Mutating a nanobody against an excisionase family protein

The target was an excisionase family DNA binding protein from Pseudonocardiaceae.

Target sequence: MTADVPELLTYQQAADQLTMSVRSLRRLVNAGKVPHRRIGHLVRFTTDDLTEILASARIAPLPRSPRRPRH

Starting nanobody, numbered sequentially: QVQLVESGGGSVQAGGSLRLSCAASGVTSGILLMGWFRQAPGKQREFVAAIKISDGKTYYADSVKGRFTITRDNAKNTMYLQMDSLKPEDTAVYYCNAYVKLPGQLIKDYWGQGTQVTVSS

Predicted complex (target, then binder):
């Protein structure tokens, strides 16, 4: 009954949950700005990694103007 | 279905204290992050505080650091915001927010209805 989805998310899956583009997420990973997992040359994310990203983004000031949607 | 129920709002004089509570129900897979936002009339909603459930790490807006404390009750899916040294600028509707893990690789946020906090000079 409680079988979880895969514990590791791809770039696309993570970007979708964060409402951002894969390109933007990849830039953050490459800059060392967000937590992630490496399995060989693959990058993956746990739900805890996503939770930390979401929590950290909340302390940034809210924008006065709308930002463009990422999709 | 997930529901968030806020309580503890009210009116106090500047320098006073209030304690807000947010109880989550209907959660089956787990809460990942709980927090508070606030919105004063004519302003954008702003972040106040959050707590990550897995390790208890806390996050605060600069405007409330040192005055507000977020905690949780591990047994009840309930979090609290202790608000001390309140200022008139803290007057707002306070919203509970939670990110919840759902089946199918989904994380979804939920919001309470809000509770009014009014701080008089």
């Amino acid at each position: 009954m409680t079988a979880d989805v895969p514990e590791l998310l791809t770039y696309q899956q993570a970007a979708d949950q964060l409402t951002m583009s894969v390109r933007s997420l990849r830039r953050l990973v490459n800059a060392g700005k967000v937590p992630h997992r490496r399995i060989g040359h693959l990058v993956r994310f746990t739900t805890d990694d996503l939770t930390e990203i979401l929590a950290s983004a909340r302390i940034a000031p809210l924008p006065r103007s709308p930002r463009r949607p990422r999709h | 279905q997930v529901q968030l129920v806020e309580s503890g709002g009210g009116s106090v004089q500047a320098g006073g204290s209030l304690r807000l509570s947010c109880a989550a129900s209907g959660v089956t897979s787990g809460i990942l992050l709980m927090g508070w936002f606030r919105q004063a009339p004519g302003k954008q909603r702003e972040f106040v505080a959050a707590i990550k459930i897995s390790d208890g790490k806390t996050y605060y807006a600069d405007s409330v650091k040192g005055r507000f404390t977020i905690t949780r009750d591990n047994a009840k899916n309930t979090m609290y915001l202790q608000m001390d040294s309140l200022k008139p600028e803290d007057t707002a509707v306070y919203y509970c927010n939670a990110y919840v893990k759902l089946p199918g690789q989904l994380i979804k946020d939920y919001w309470g209805q809000g509770t009014q906090v009014t701080v008089s000079s």

All structures and effects on binding were computed, not measured.

The first round tried L106I in the binder's CDR3 loop, where Leu106 only grazed the target's Gln17. The variant was predicted to bind about as tightly as the starting design, which remained the current lead. Ile106 made the same glancing contact, probably too marginal for its shape to matter.

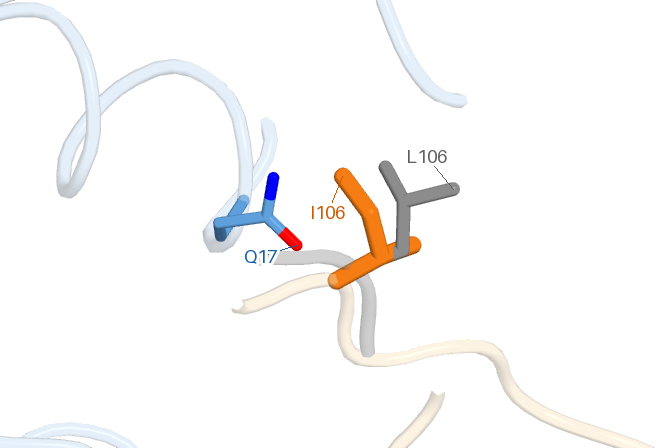
L106I near target Gln17, with the old binder overlaid on the new pose (old side chain gray, new orange, target residues blue). Only one of the repeated predictions is pictured each time, with dashes for its possible hydrogen bonds; only those that persist from model to model count as bonds in the text.

Next came L32F/S54Y/Q105G. The binder's Leu32 rested on target Thr51, Ser54 hydrogen-bonded to target Asp48, and Gln105 to target Gln13 and Gln17. Swapped into the current lead, the trio severely impaired predicted binding and was dropped. The variant could not be placed confidently, so contacts offered no explanation and no single mutation could be blamed.

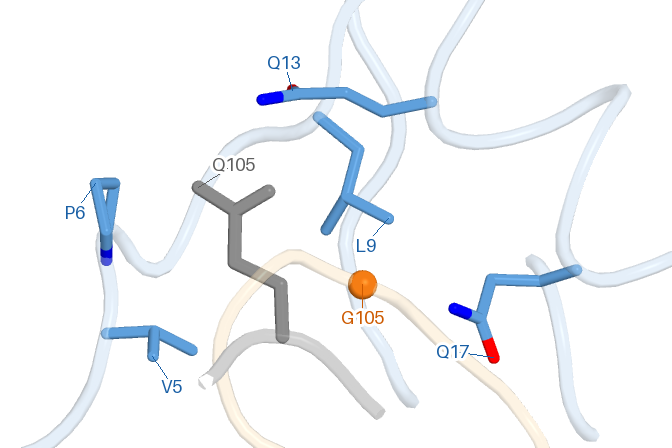
Q105G overlaid on the earlier pose, near target Leu9, Gln13 and Gln17.

N97Q lengthened a CDR3 side chain that hydrogen-bonded to the target's Arg58. The prediction was essentially no effect on binding, and Asn97 stayed. Gln97 made no lasting target contact, while the binder's Tyr59 gained packing against target Glu52. The original hydrogen bond may have been worth little.

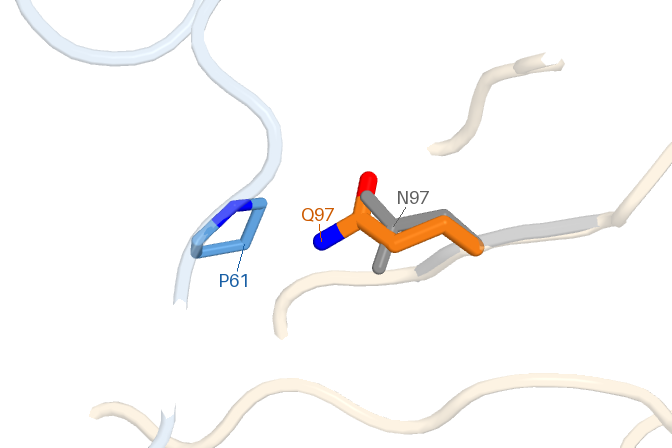
N97Q and target Pro61, with the old binder overlaid on the new pose.

N97D replaced the same Arg58 partner with an acid of similar size. Relative to the current lead, predicted binding improved, and the mutation was carried forward. Asp97 formed a salt bridge with target Arg58. Since neutral glutamine had not helped, the negative charge was the likely source of the gain.

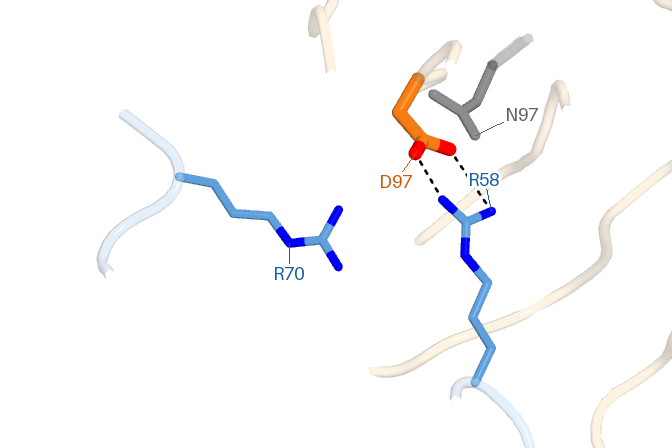
N97D with target Arg58 and Arg70.

L33V shortened a CDR1 leucine that lay against the target's Ala55 and Arg58. Modelled binding afterward was much weaker, so Leu33 stayed. No reliable pose emerged to show why, though valine, which branches closer to the backbone, may not fill the same space.

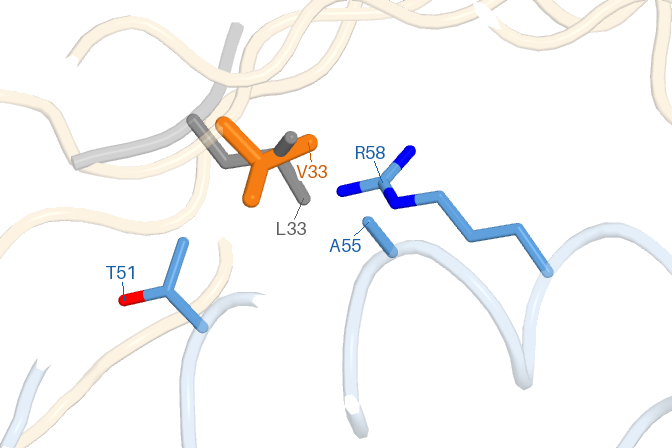
L33V with target Thr51, Ala55 and Arg58.

L33D put an acid at that position, beside target Ala55 and Arg58. With this mutation, predicted binding weakened sharply, and it was discarded. The pose was again uncertain. Burying a charge in place of a nonpolar side chain is usually costly, and the nearby arginine apparently did not compensate.

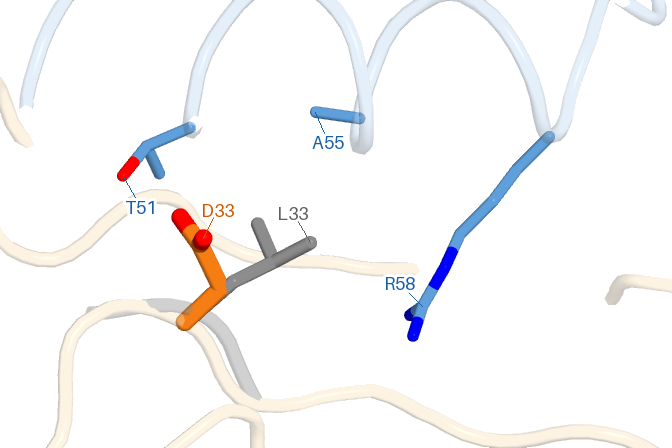
L33D overlaid on the earlier pose, near target Thr51, Ala55 and Arg58.

Y99L removed a CDR3 aromatic ring that touched the target's Leu54 and Arg58. The variant was expected to bind about as tightly as the current lead and was not adopted. Leu99 kept the contact with Leu54 but not Arg58, suggesting that a nonpolar partner for Leu54 was enough here.

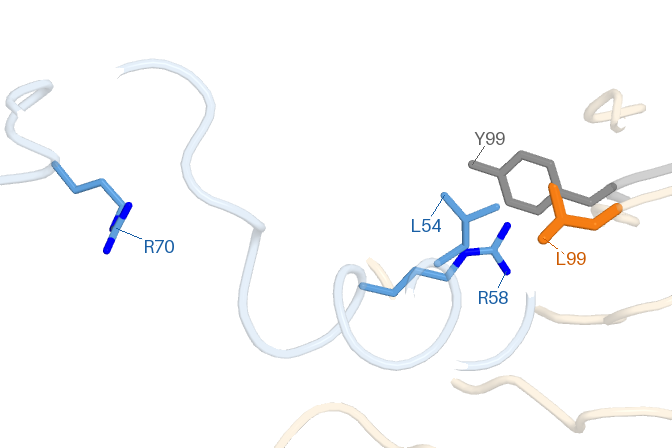
Y99L with target Leu54, Arg58 and Arg70.

In CDR2, K52L replaced a lysine that formed salt bridges with the target's Asp48 and Glu52 and leaned on its Thr51. The swap impaired predicted binding, so Lys52 stayed. Leu52 touched Thr51 and Glu52 but could not pair with either acid. The binder's Ser54 and Tyr59 also lost their hydrogen bonds to those acids. Some new packing appeared nearby, but it seemingly could not replace a polar network built around the lysine.

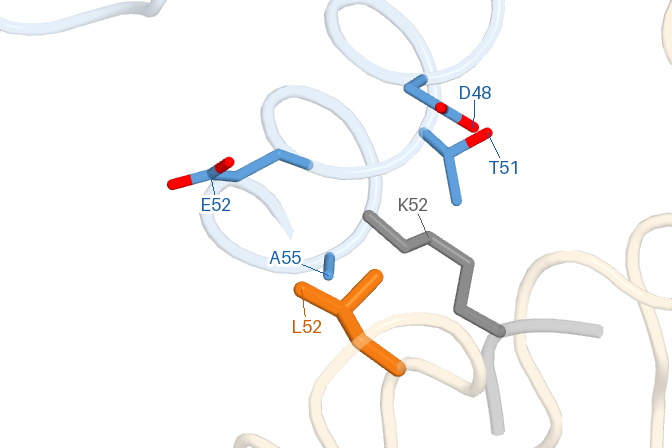
K52L with target Asp48, Thr51, Glu52 and Ala55.

L32V trimmed a CDR1 leucine that, in the current lead, contacted the target's Thr47 and Thr51. The prediction was little change in binding, and the mutation was set aside. Val32 reached only Thr51, so the contact with Thr47 looked dispensable.

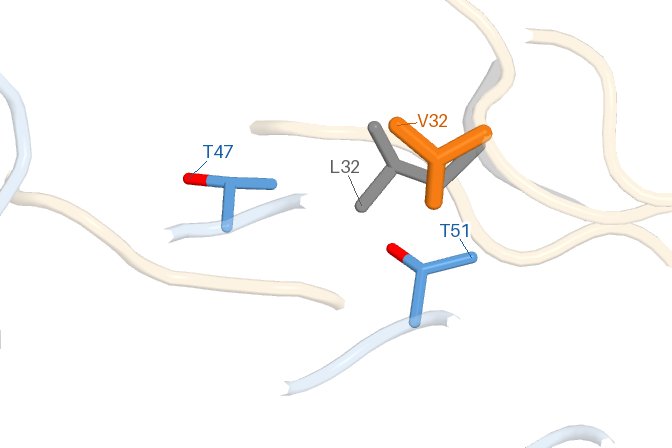
L32V with target Thr47 and Thr51.

Y59D changed a CDR2 tyrosine that hydrogen-bonded to the target's Glu52 and covered its Ala55 and Ile59. Relative to the current lead, computed binding deteriorated badly, and Tyr59 stayed. There was no trustworthy pose to inspect. Plausibly, aspartate both gave up the ring's packing and brought a repelling charge toward Glu52.

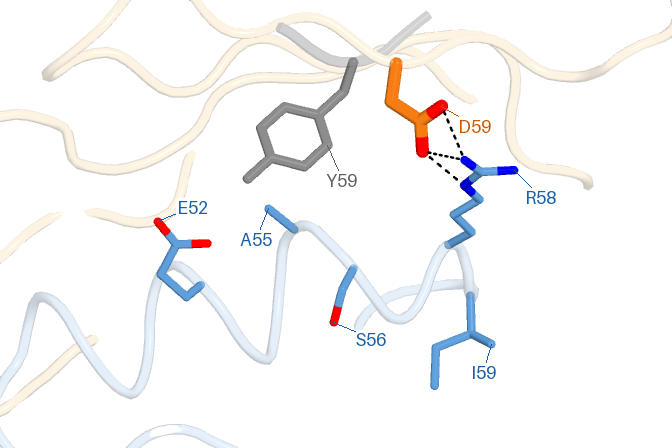
Y59D with target Glu52, Ala55 and Ile59.

Q105L/L106I/D109E altered CDR3. In the current lead, Gln105 lay against target Glu7, while Leu106 and Asp109 only brushed target Gln17 and Arg58, respectively. Predicted binding afterward was stronger, and all three mutations were kept.

Leu105 nestled against target Glu7 and Leu9, Ile106 still skimmed Gln17, and the longer Glu109 reached Arg58 to form a salt bridge. The binder's Lys101 replaced Leu32 as a contact for target Thr47, and its Tyr99 lost touch with Arg58. Because L106I alone had been neutral, the added packing at 105, the new charge pair, or both probably helped.

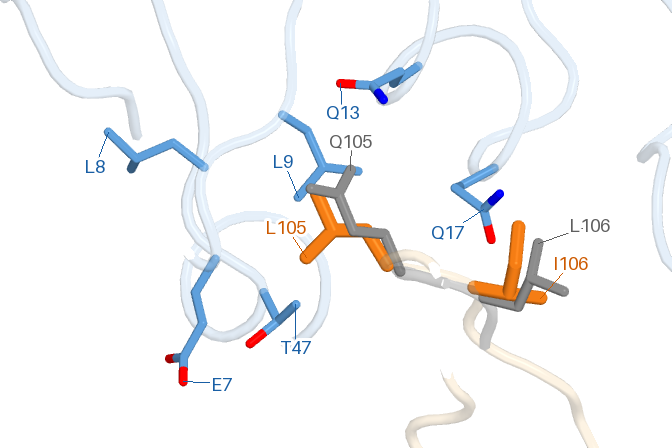
Q105L/L106I with target Glu7, Leu8, Leu9 and Gln17.

L32A cut the binder's Leu32, now touching only target Thr51, down to a methyl group. With it, modelled binding improved, and the variant became the current lead. Ala32 still met Thr51, and the contact changes lay in CDR3. Leu105 gained packing with target Leu8 and Thr47 and a backbone hydrogen bond to target Gln17, while the binder's Lys101 let go of Glu7 and Thr47. Alanine may have freed room for that loop to settle, although the milder trim to valine had brought no gain in an earlier design.

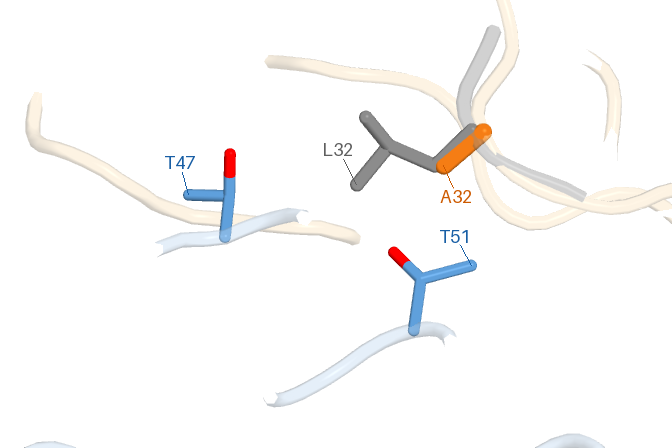
L32A with target Thr47 and Thr51.

Y59L exchanged the tyrosine spanning target Glu52, Ala55 and Ile59 for a smaller nonpolar residue. The variant was predicted to bind less tightly than the current lead and was dropped. Leu59 held on to Ile59 alone, and the binder's Lys57 lost its salt bridge to Glu52. The setback was milder than with aspartate, suggesting that leucine could do part of tyrosine's job.

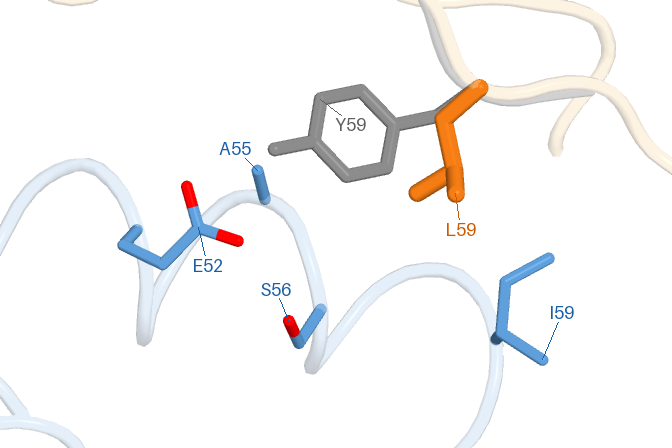
Y59L with target Glu52, Ala55, Ser56 and Ile59.

L33I moved the branch point of the binder's Leu33, which at this stage sat against target Ala55. Introduced into the current lead, it greatly impaired predicted binding and was rejected. Ile33 actually touched more of the target, at Thr51, Leu54 and Ala55. However, the binder's Lys52 and Ser54 lost their bonds to target Asp48, and its Ile107 left target Leu54. Together with the valine result, this suggested that branching next to the backbone fitted poorly here.

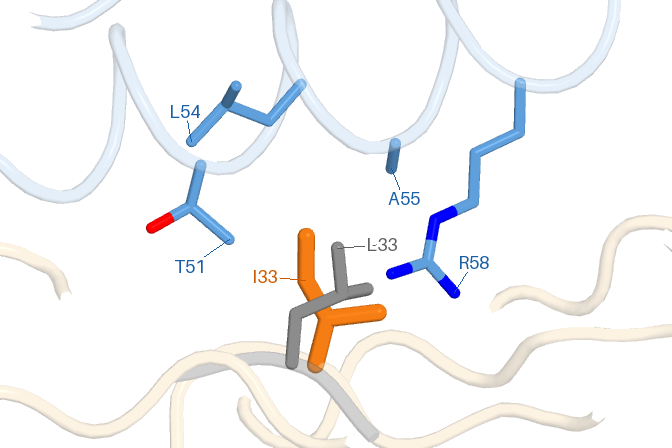
L33I with target Thr51, Leu54, Ala55 and Arg58.

S54G/Y59F/I107T followed. The binder's Ser54 and Tyr59 hydrogen-bonded to target Asp48 and Glu52, respectively, while Ile107 pressed against target Leu50 and Leu54 and made a backbone hydrogen bond to target Gln17. The prediction was a large reduction in binding, and none of the mutations was kept.

Gly54 had no stable contact, Phe59 kept only its packing with target Ala55 and Ile59, and Thr107 kept only the backbone bond. The binder's Asp55 also came close to the like-charged Asp48, and its Leu105 slipped off target Leu8 and Thr47. Polar and nonpolar losses probably added up, but their shares could not be separated.

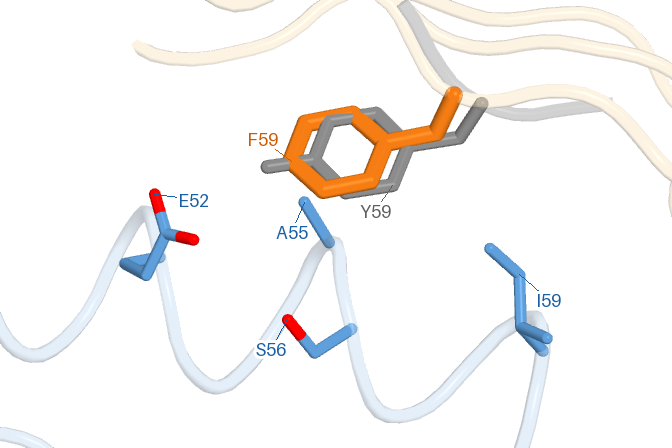
Y59F with target Glu52, Ala55, Ser56 and Ile59.

K57R replaced the CDR2 lysine at 57, which formed a salt bridge with the target's Glu52. Relative to the current lead, computed binding was about unchanged, so Lys57 stayed. Arg57 made the same bridge, suggesting that either positive side chain would serve.

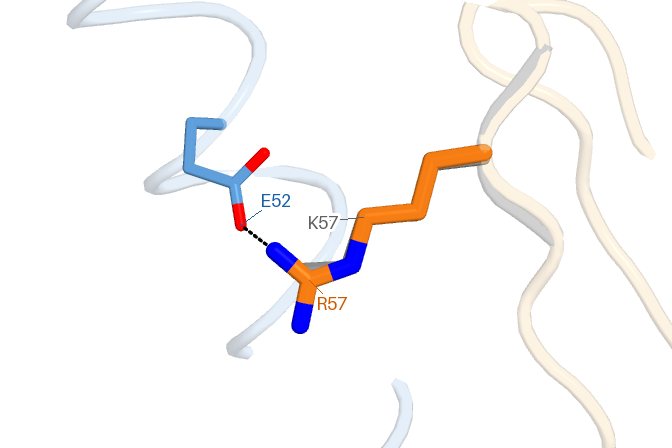
K57R with target Glu52.

E109S removed a CDR3 acid that paired with the target's Arg58. Predicted binding afterward was weaker, and Glu109 stayed. Ser109 had no persistent target contact, and the binder's Ile107 traded target Leu54 for Thr47. This single mutation supported the idea that the salt bridge from Glu109 was contributing.

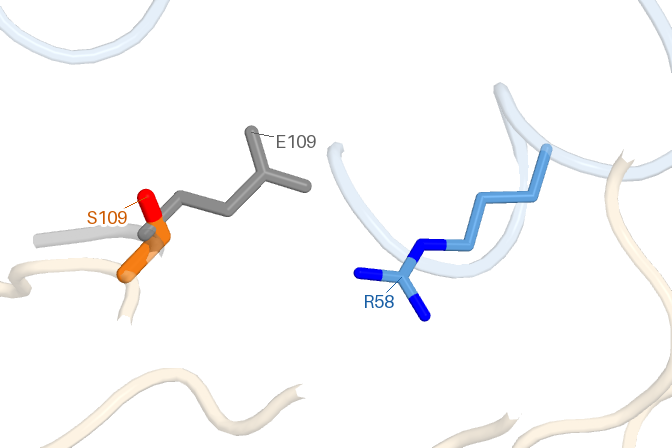
E109S with target Arg58.

Y99F/L105Q/I107P again changed CDR3. Tyr99 touched target Leu54, Leu105 lay across target Glu7, Leu8, Leu9 and Thr47, and Ile107 met target Leu50 and Leu54. Both Leu105 and Ile107 made backbone hydrogen bonds to target Gln17. With these mutations, modelled binding weakened steeply, and the current lead stood.

Phe99 contacted target Leu50, Thr51 and Leu54, but Gln105 found no steady partner, and Pro107 shifted to target Leu9 and Thr47. Neither kept its bond to Gln17. Proline restricts the backbone and lacks an amide hydrogen, so it may have distorted the loop, though its effect was not isolated.

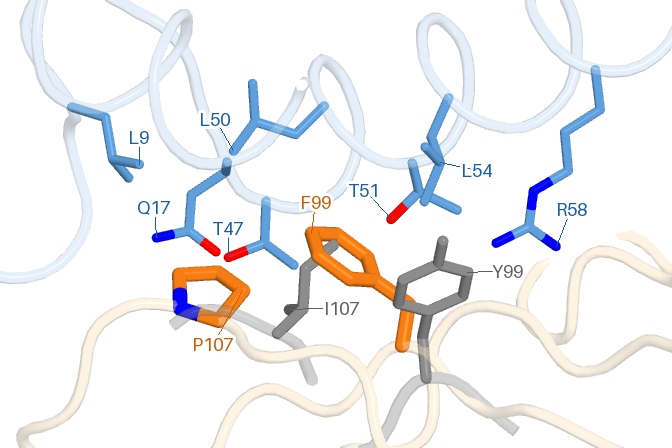
Y99F/I107P with target Leu9, Gln17, Thr47, Leu50, Thr51 and Leu54.

The best design overall carried L32A/N97D/Q105L/L106I/D109E. It was predicted to bind far better than the starting nanobody, with moderate confidence in the modelled interface.

Final sequence: QVQLVESGGGSVQAGGSLRLSCAASGVTSGIALMGWFRQAPGKQREFVAAIKISDGKTYYADSVKGRFTITRDNAKNTMYLQMDSLKPEDTAVYYCDAYVKLPGLIIKEYWGQGTQVTVSS

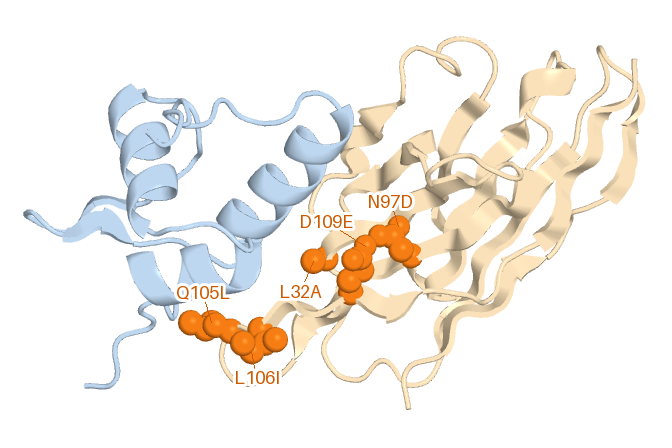
The whole final complex, with the target pale blue, the binder pale orange and side chains that differ from the start as orange spheres.

Against this target, the predictions favored a binder that matched the charges along its helical face. Target Arg58, flanked by the binder's framework residues Phe37 and Phe47, was best served by the acids Asp97 and Glu109. Target Asp48 and Glu52 suited the binder's Lys52, supported by Ser54 and either lysine or arginine at 57. Tyrosine did best at binder position 59, offering a hydroxyl to Glu52 and a ring to target Ala55 and Ile59.

For nonpolar contacts, the predictions favored a small alanine at binder position 32 and specifically leucine at 33, while 99 accepted tyrosine or leucine and 106 either leucine or isoleucine. The binder's Leu105 and Ile107 covered the target's N-terminal loop and its Leu50 and Leu54, with backbone bonds to its Gln17, although neither position was mutated alone. The models argued against valine, isoleucine or aspartate at 33, against losing the ring at 59, and against removing the charge at 52 or 109. More tentatively, they disfavored combinations that replaced Ser54 or Ile107.